The starting design was a nanobody, a single antibody domain of 119 residues, modelled against a HEPN domain-containing protein from Methanobrevibacter. Structures and binding effects alike were computed, not measured, so any of them could be wrong. Residues are numbered sequentially along each chain.

Target sequence: MFTKLIYENKEDLIPDSCDDRCINSTIINRSYYSAYSYSSLWLNNKYNFKVKKSWDFINDNEQYKSEHRQVIDELKYKKQFTCSNKLMECKRIRNIADYEMFHDITDKDVENCFKNMEYIIKKLKLEL

Starting nanobody sequence: QVQLVESGGGLVQAGGSLRLSCTASGRTSIFRYRAWFRQAPGKEREFLATVNWDDGSTYYMDSVKGRFTISRDKGKNTVYLQMDSLKPEDTAVYYCTASPFYDLLLAYWGQGTQVTVSS

In silico complex, binder last:
């Protein structure tokens, strides 16, 4: 389904100005957001889970949690401990890529995030 | 860093066959998709076929289905395009790609190999 649409809309994809760190950060970000979005979809479809917005925490007089942390924690509550840990690891690496420009992003970091994404998508898909 | 080198292009008469090769080197472990494109003079780049590196599943555009076959040799880190029943309209520069994702956003491209089909 996606293959036909994407390949039929052929575009040059690596801009000349994107260096190796830019490429690695993009792979990490795509990997993380794919894993996060899929996990959120899986939790919604199976358990009707929806992330809580910041103003809902105030209205309910509760300690604030980010939407990404809510998904990670909910995976844990649903006994998906490995997926929860892998998603959290990808989130940490994505934060380094986005906010700590002086820290190296290694080839191993990229591979780990990508493989964590693949694990999560395969594991949660099998349970649907 | 991924480098892709195409080979096997050349001149062939209509009705003939060619086999293109594309060997990848560098950091290839996460590049799950290999694909072939072509570009004829004055035309936009055209997607032809793709193979999933891990499970070997394939997808072909209708324009080449039945005539072209994509395959892979994981040991040689090489993807192939077998082109049969070639027509003059198949004349183009043929490119291979490697991408970690199903789309082309982060695809590496080879420099291309010329295929010329004479009538």
């Amino acid at each position: 389904m996606f293959t036909k649409l994407i390949y039929e809309n052929k575009e040059d994809l690596i801009p000349d100005s994107c260096d190796d760190r830019c490429i690695n950060s993009t792979i990490i970000n795509r990997s993380y957001y794919s894993a996060y979005s899929y996990s959120s979809l899986w939790l919604n479809n199976k358990y009707n889970f929806k992330v809580k917005k910041s103003w809902d925490f105030i209205n309910d007089n509760e300690q604030y949690k980010s939407e990404h942390r809510q998904v990670i924690d909910e995976l844990k509550y649903k006994k998906q401990f490995t997926c929860s840990n892998k998603l959290m690891e990808c989130k940490r690496i994505r934060n380094i890529a986005d906010y700590e420009m002086f820290h190296d992003i290694t080839d191993k970091d990229v591979e780990n995030c990508f493989k964590n994404m693949e694990y999560i998508i395969k594991k949660l898909k099998l349970e649907l | 860093q991924v480098q892709l080198v195409e080979s096997g292009g050349g001149l062939v008469q209509a009705g003939g066959s060619l086999r293109l090769s594309c060997t990848a080197s560098g950091r290839t472990s996460i590049f799950r998709y290999r694909a072939w494109f072509r570009q004829a003079p004055g035309k936009e780049r055209e997607f032809l076929a793709t193979v999933n590196w891990d499970d070997g599943s394939t997808y072909y555009m209708d324009s080449v289905k039945g005539r072209f076959t994509i395959s892979r040799d994981k040991g040689k880190n090489t993807v192939y395009l077998q082109m049969d029943s070639l027509k003059p309209e198949d004349t183009a520069v043929y490119y291979c790609t490697a991408s970690p994702f199903y789309d082309l956003l982060l695809a590496y491209w080879g420099q291309g190999t010329q295929v010329t089909v004479s009538s």

The nanobody sat across several helices of the target and the loop that runs from K10 to I14. Its CDR1 lay along the target helix holding D107, E111, F114 and E118: binder R27 paired with D107, I30 rested on I27, E111 and F114, and R32 paired with E118. CDR3 filled the middle. Binder F101 sat among target residues I27, R30, F114 and M117, D103 formed a salt bridge with R30, and L104, L105 and L106 lined up beside it. CDR2 contributed less, mainly through Y59 against target K4. This design was the first reference. Each round below changed the current reference, and a mutation was carried forward only if the result became the new reference.

## Round 1: F101->Y

The mutation F101->Y, in CDR3, was predicted to bind worse, so the starting design remained the reference. F101 had been in contact with target residues I27, R30, F114 and M117, a largely greasy pocket with one arginine at its edge. With tyrosine, the model no longer gave a confident placement for the side chain. Tyrosine keeps the aromatic ring but adds a polar hydroxyl, which probably suited these mostly nonpolar surroundings less well.

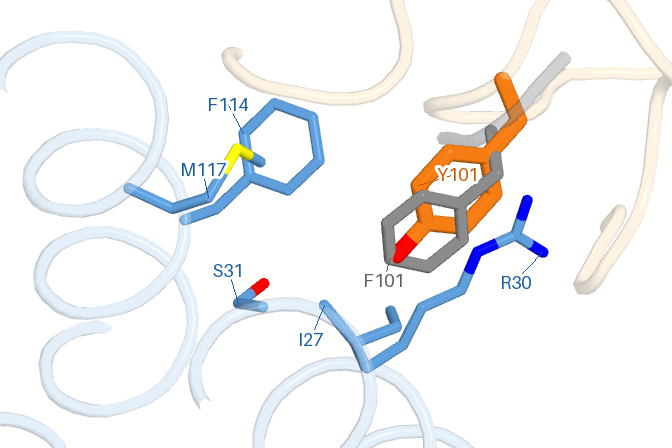
Close-up of F101->Y, with the old side chain in gray, the new one in orange and target residues I27, R30, S31, F114 and M117 in blue. The close-ups each come from a single predicted structure, whose polar contacts are dashed; the description keeps to bonds found in a majority of the models.

## Round 2: L105->E

For L105->E, also in CDR3, predicted binding was improved, and the mutant became the reference. L105 had only lain against target R30, a greasy side chain next to a positive charge. E105 formed a salt bridge with R30 instead. The likely reason is charge: a negative side chain complements an arginine in a way leucine cannot. Binder F47, in the framework, also gained a contact with target T3.

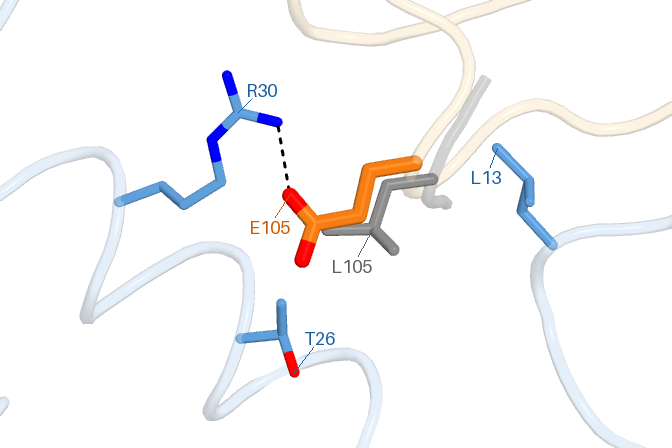
Close-up of L105->E, with target residues L13, T26 and R30.

## Round 3: R27->S + L106->A

R27->S in CDR1 and L106->A in CDR3 were made together, and the modelled interaction got stronger; both were carried into the new reference. R27 had formed a salt bridge with target D107 and a hydrogen bond to N24. S27 gave up the charge pairing but kept a hydrogen bond to D107. A106, though much smaller than leucine, still touched T26 and I27.

Elsewhere, binder Q1 came into contact with D20 and D107, and F31 with I27, while R32, F101 and Y108 each lost one contact. Smaller side chains may have let the two surfaces settle together differently, but nothing here separates the two mutations, so neither can be credited alone.

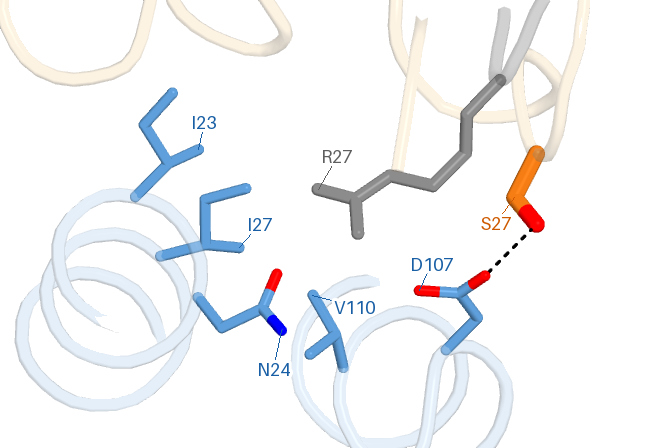
Close-up of R27->S, one of the round's two mutations, with target residues I23, N24, I27, D107 and V110.

## Round 4: Y59->I

With Y59->I, in CDR2, predicted binding was essentially unchanged, and the reference was kept as it was. In that reference Y59 touched target residues M1 and T3, near the start of the chain. I59 made no lasting contact with the target. Losing those contacts without a predicted penalty suggests that they had contributed little.

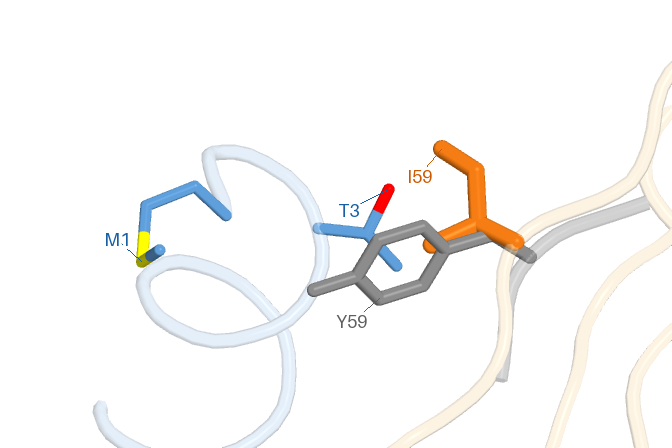
Close-up of Y59->I, with target residues M1 and T3.

## Round 5: F101->M

F101->M returned to the CDR3 position of the first round and was predicted to bind far worse; the reference did not change. F101 was resting on target residues I27, R30 and F114. Methionine is also nonpolar and fairly large, yet the model could not place it with confidence. What it lacks is an aromatic ring, and that is the likeliest reason for the large drop.

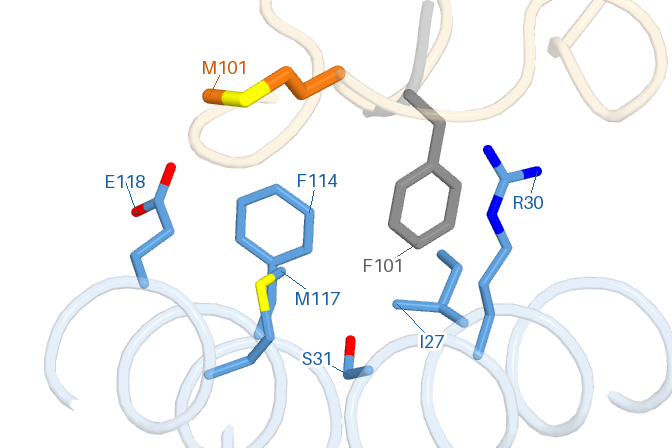
Close-up of F101->M, laid onto the earlier design's pose, with target residues I27, R30, S31, F114, M117 and E118.

## Round 6: I30->L

I30->L, in CDR1, left predicted binding about the same, so I30 stayed in the reference. Isoleucine had touched target residues I27, E111, F114 and K115. Leucine kept E111 and F114, exchanged I27 and K115 for V110, and came with the loss of a hydrogen bond between binder S29 and E111. The two side chains match in size and greasiness, which probably explains why one could stand in for the other.

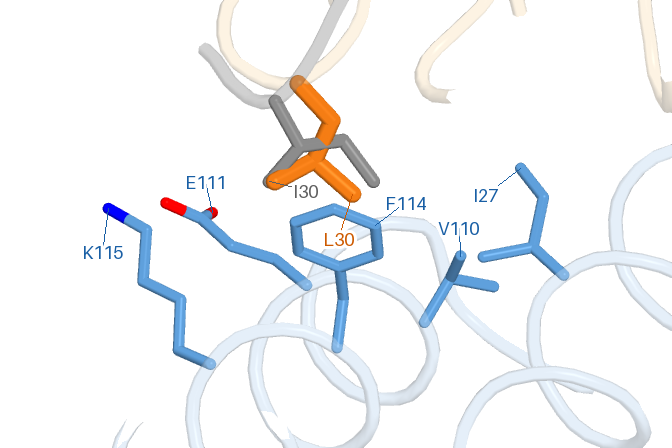
Close-up of I30->L, with target residues I27, V110, E111, F114 and K115.

## Round 7: Y108->R

Y108->R, at the end of CDR3, was predicted to bind worse and was not carried forward. Y108 had made a hydrogen bond to target D20 and lain against I23. On paper R108 did more: a salt bridge with D20, the same contact with I23 and a new hydrogen bond to N24. The contacts therefore do not explain the result. The round is a useful reminder that a longer list of contacts need not mean stronger predicted binding.

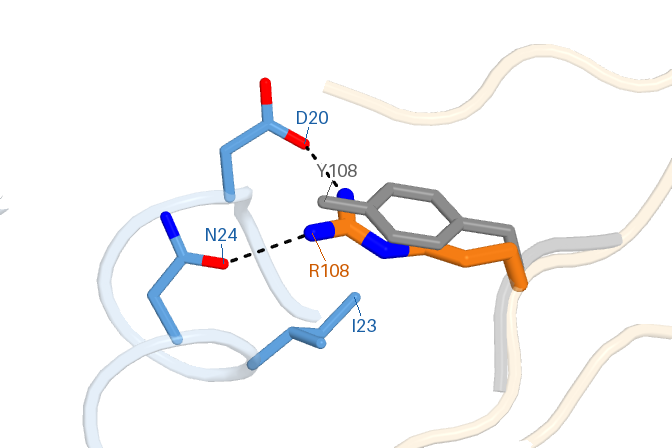
Close-up of Y108->R, with target residues D20, I23 and N24.

## Round 8: A106->W

A106->W put the largest natural side chain where the reference had one of the smallest, and the modelled interaction got far weaker. The reference kept A106. Alanine had fitted against target residues T26 and I27; tryptophan had no confident placement at all. Size is the probable cause, with too little room for the bulky ring system at this point in CDR3.

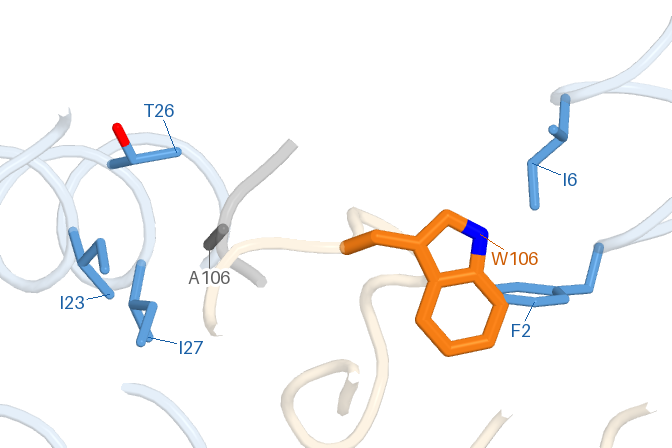
Close-up of A106->W, laid onto the earlier design's pose, with target residues F2, I6, I23, T26 and I27.

## Round 9: R32->N

R32->N, in CDR1, made almost no difference to predicted binding, and R32 stayed in the reference. The arginine had formed a salt bridge with target E118. Asparagine is shorter and uncharged, and it had no lasting contact with the target. The E118 pairing, attractive as it looks, therefore seems to have added little to the prediction.

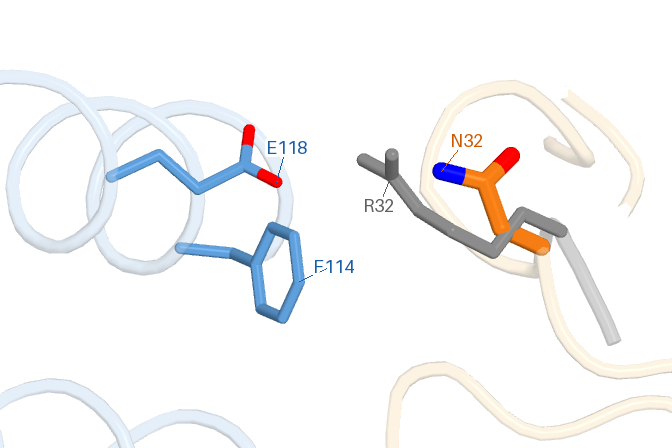
Close-up of R32->N, with target residues F114 and E118.

## Round 10: F31->P

F31->P, next door in CDR1, was predicted to bind far worse, and the reference was retained. F31 had lain against target I27, a contact that appeared in round 3. With proline the model found no confident placement. Proline is smaller and has no aromatic ring, so it probably could not replace phenylalanine against this greasy residue.

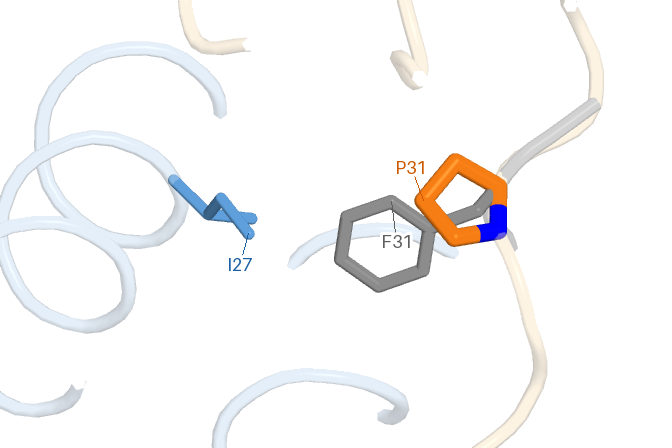
Close-up of F31->P, laid onto the earlier design's pose, with target residue I27.

## Round 11: R32->Y + P100->M

R32->Y in CDR1 and P100->M in CDR3 were tried together, and predicted binding was greatly reduced; neither was kept. R32 had paired with target E118, and P100 had touched I27 and F114. Neither replacement could be placed with confidence. Round 9 showed that the E118 salt bridge could go at little predicted cost, so its loss alone probably does not account for the fall. Whether the trouble came from the tyrosine, the methionine or the two combined cannot be told.

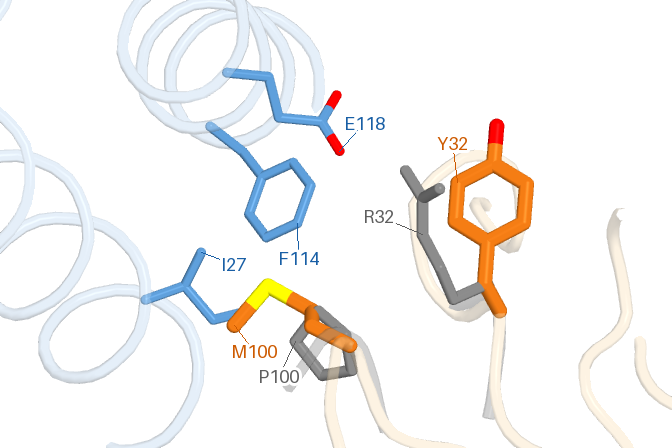
Close-up of P100->M and R32->Y, laid onto the earlier design's pose, with target residues I27, F114 and E118.

## Round 12: S27->E

S27->E, at the CDR1 position changed in round 3, was predicted to bind far worse, and S27 remained in the reference. Serine had made a hydrogen bond to target D107. Glutamate had no confident placement. The likely reason is repulsion, since the mutation set a negative side chain against a negative target residue.

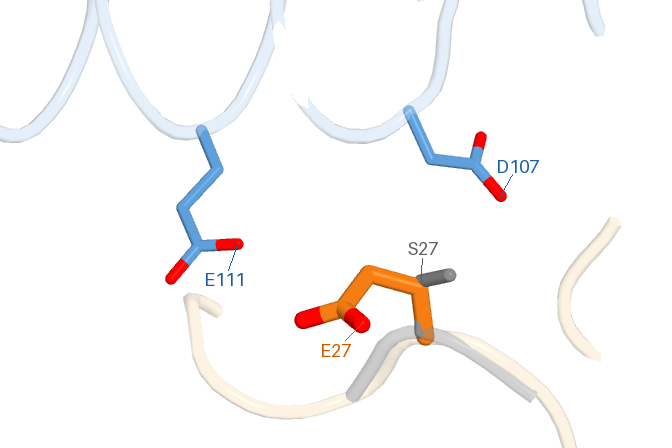
Close-up of S27->E, laid onto the earlier design's pose, with target residues D107 and E111.

## Round 13: Y102->R

Y102->R, in CDR3, was predicted to bind better and became the new reference. Y102 had touched only target F2. R102 kept that contact, added one with I6, and its backbone formed a hydrogen bond to Y7. The gain may reflect the arginine's long side chain reaching both F2 and I6. No acidic partner was seen for its charge.

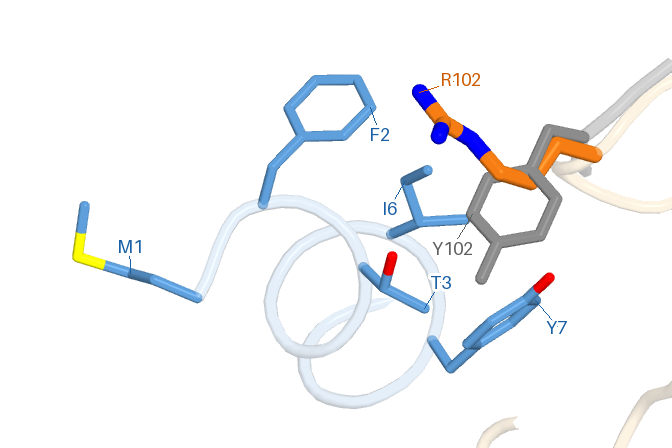
Close-up of Y102->R, with target residues M1, F2, T3, I6 and Y7.

## Round 14: W53->A

With W53->A, in CDR2, predicted binding was improved again, and the mutation was carried into the reference. Neither the tryptophan nor the alanine had a lasting contact with the target. The one recorded difference lay elsewhere, where binder D103 gained a contact with target I6. That is a thin basis for an explanation, and the contacts leave the improvement largely unaccounted for.

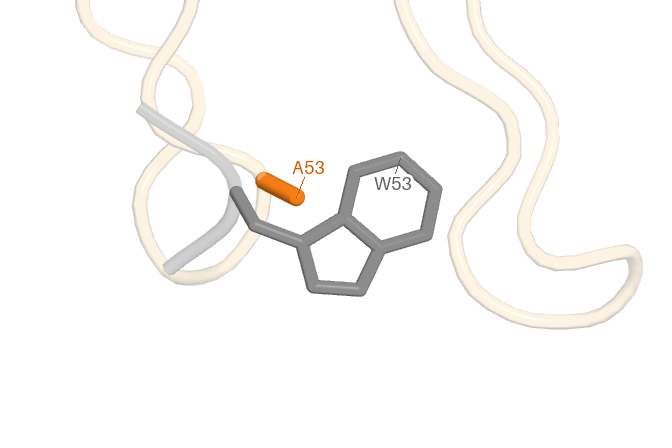
Close-up of W53->A, where no target residue is close enough to be drawn.

## Round 15: D103->S

D103->S, in CDR3, weakened the modelled interaction, so D103 stayed in the reference. The aspartate had formed a salt bridge with target R30 and touched I6. Serine managed a hydrogen bond to R30 but lost the contact with I6. Binder Y59 also lost T3 and Y7, and the R102 backbone lost its hydrogen bond to Y7. A neutral side chain probably makes a poorer partner for R30 than a negative one.

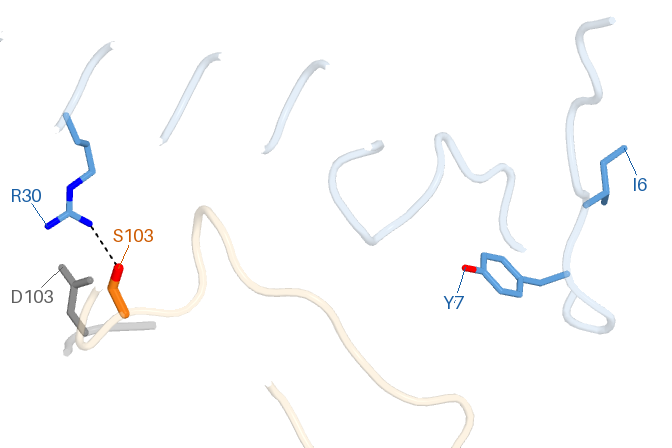
Close-up of D103->S, with target residues I6, Y7 and R30.

## Round 16: E105->D

E105->D shortened the side chain introduced in round 2 while keeping its charge, and it was predicted to bind far worse. The reference kept E105. Glutamate had both formed a salt bridge with target R30 and rested on T26. Aspartate kept the salt bridge but lost T26, probably because it is shorter. Binder R45 gained a salt bridge with target D16, which evidently did not make up for the change. So large a drop is still more than one lost contact readily explains.

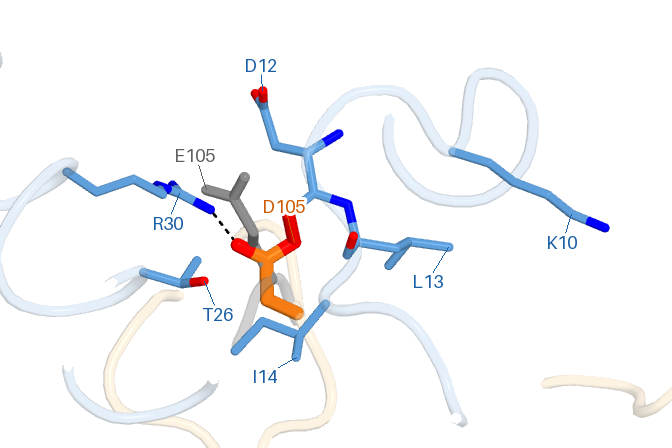
Close-up of E105->D, with target residues K10, D12, L13, I14, T26 and R30.

## Round 17: S29->Y

S29->Y, in CDR1, was also predicted to bind far worse, and S29 was retained. Serine had made a hydrogen bond to target E111. Tyrosine instead lay against E111 and K115, while hydrogen bonds from binder S27 to D107 and from Y108 to D20 disappeared, along with the I30 contact with K115. The larger side chain probably disturbed its surroundings. Losing the E111 bond is unlikely to be the whole story, because it also vanished in round 6 without a predicted penalty.

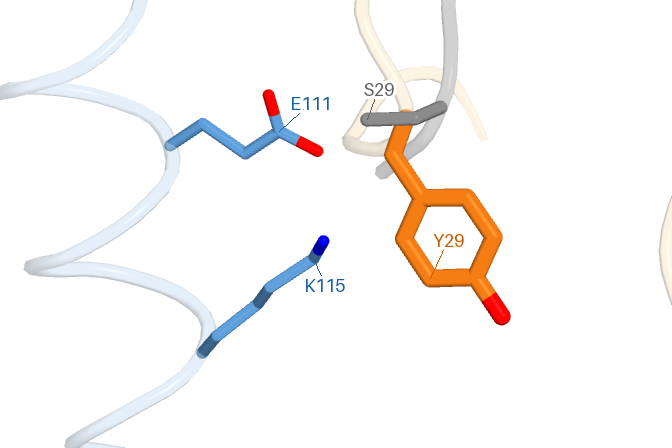
Close-up of S29->Y, with target residues E111 and K115.

## Round 18: Y59->F

Y59->F, back in CDR2, was predicted to bind about as well as the reference, which kept Y59. Both side chains touched target residues T3 and Y7. Phenylalanine is tyrosine without the hydroxyl, so that group seems to have mattered little. Binder M61 gained a contact with E8, and R102 lost its contact with F2.

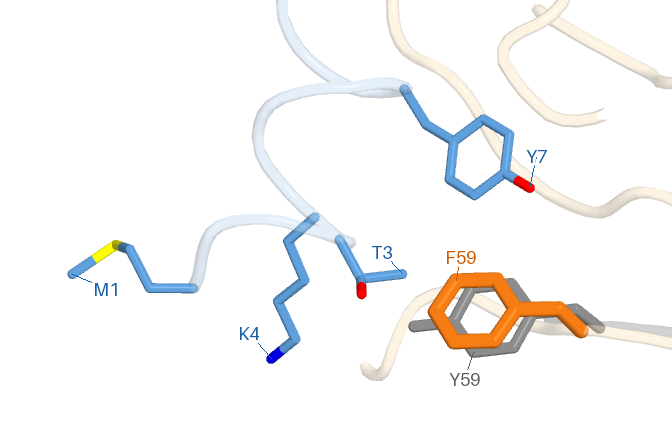
Close-up of Y59->F, with target residues M1, T3, K4 and Y7.

## The final design

The best design overall was the reference set in round 14. It carried R27->S, W53->A, Y102->R, L105->E and L106->A, and it was predicted to bind far better than the starting nanobody.

Final nanobody sequence: QVQLVESGGGLVQAGGSLRLSCTASGSTSIFRYRAWFRQAPGKEREFLATVNADDGSTYYMDSVKGRFTISRDKGKNTVYLQMDSLKPEDTAVYYCTASPFRDLEAAYWGQGTQVTVSS

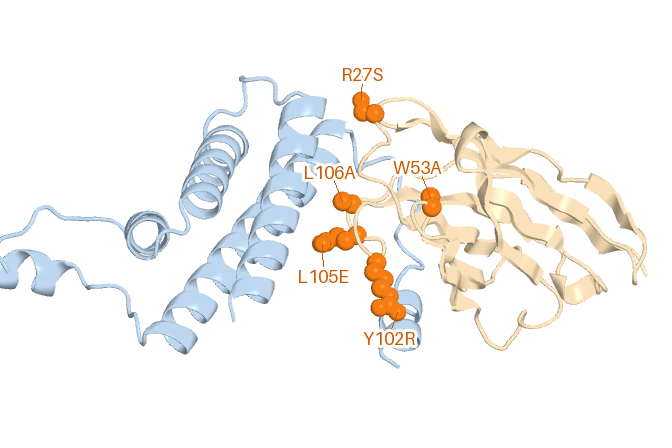
The whole final complex, with the target in pale blue, the nanobody in pale orange and the side chains that differ from the start shown as orange spheres.

## What this target wants from a binder

The predictions favored a CDR3 built around target R30 and the greasy residues beside it. Position 101 called for phenylalanine: tyrosine was predicted to be worse and methionine far worse. Two negative side chains served R30, with aspartate favored over serine at 103, and glutamate favored over both leucine and aspartate at 105. Charge alone was not enough at 105; length appeared to count too. At 106, against T26 and I27, alanine worked and tryptophan did not, though alanine's advantage over leucine was never tested apart from R27->S. Arginine was favored over tyrosine at 102, near F2 and I6, and tyrosine over arginine at 108, near D20.

In CDR1, the predictions favored small polar serines at 27 and 29, facing D107 and E111. Glutamate at 27 and tyrosine at 29 both cost a great deal, while the benefit of serine over arginine at 27 remains tied to L106->A. Position 31 favored phenylalanine over proline against I27. Position 30 accepted either isoleucine or leucine.

Some positions were forgiving. Asparagine could replace R32 despite losing E118, and isoleucine or phenylalanine could replace Y59. At 53, which did not touch the target, alanine was favored over tryptophan for reasons the contacts do not show. P100 should be changed with caution, since its only test was paired with R32->Y.

Overall, the predictions favored negative charge near R30, an aromatic ring among I27, R30 and F114, and small side chains where space seemed tight. They disfavored added negative charge beside D107 and bulk at positions 29 and 106.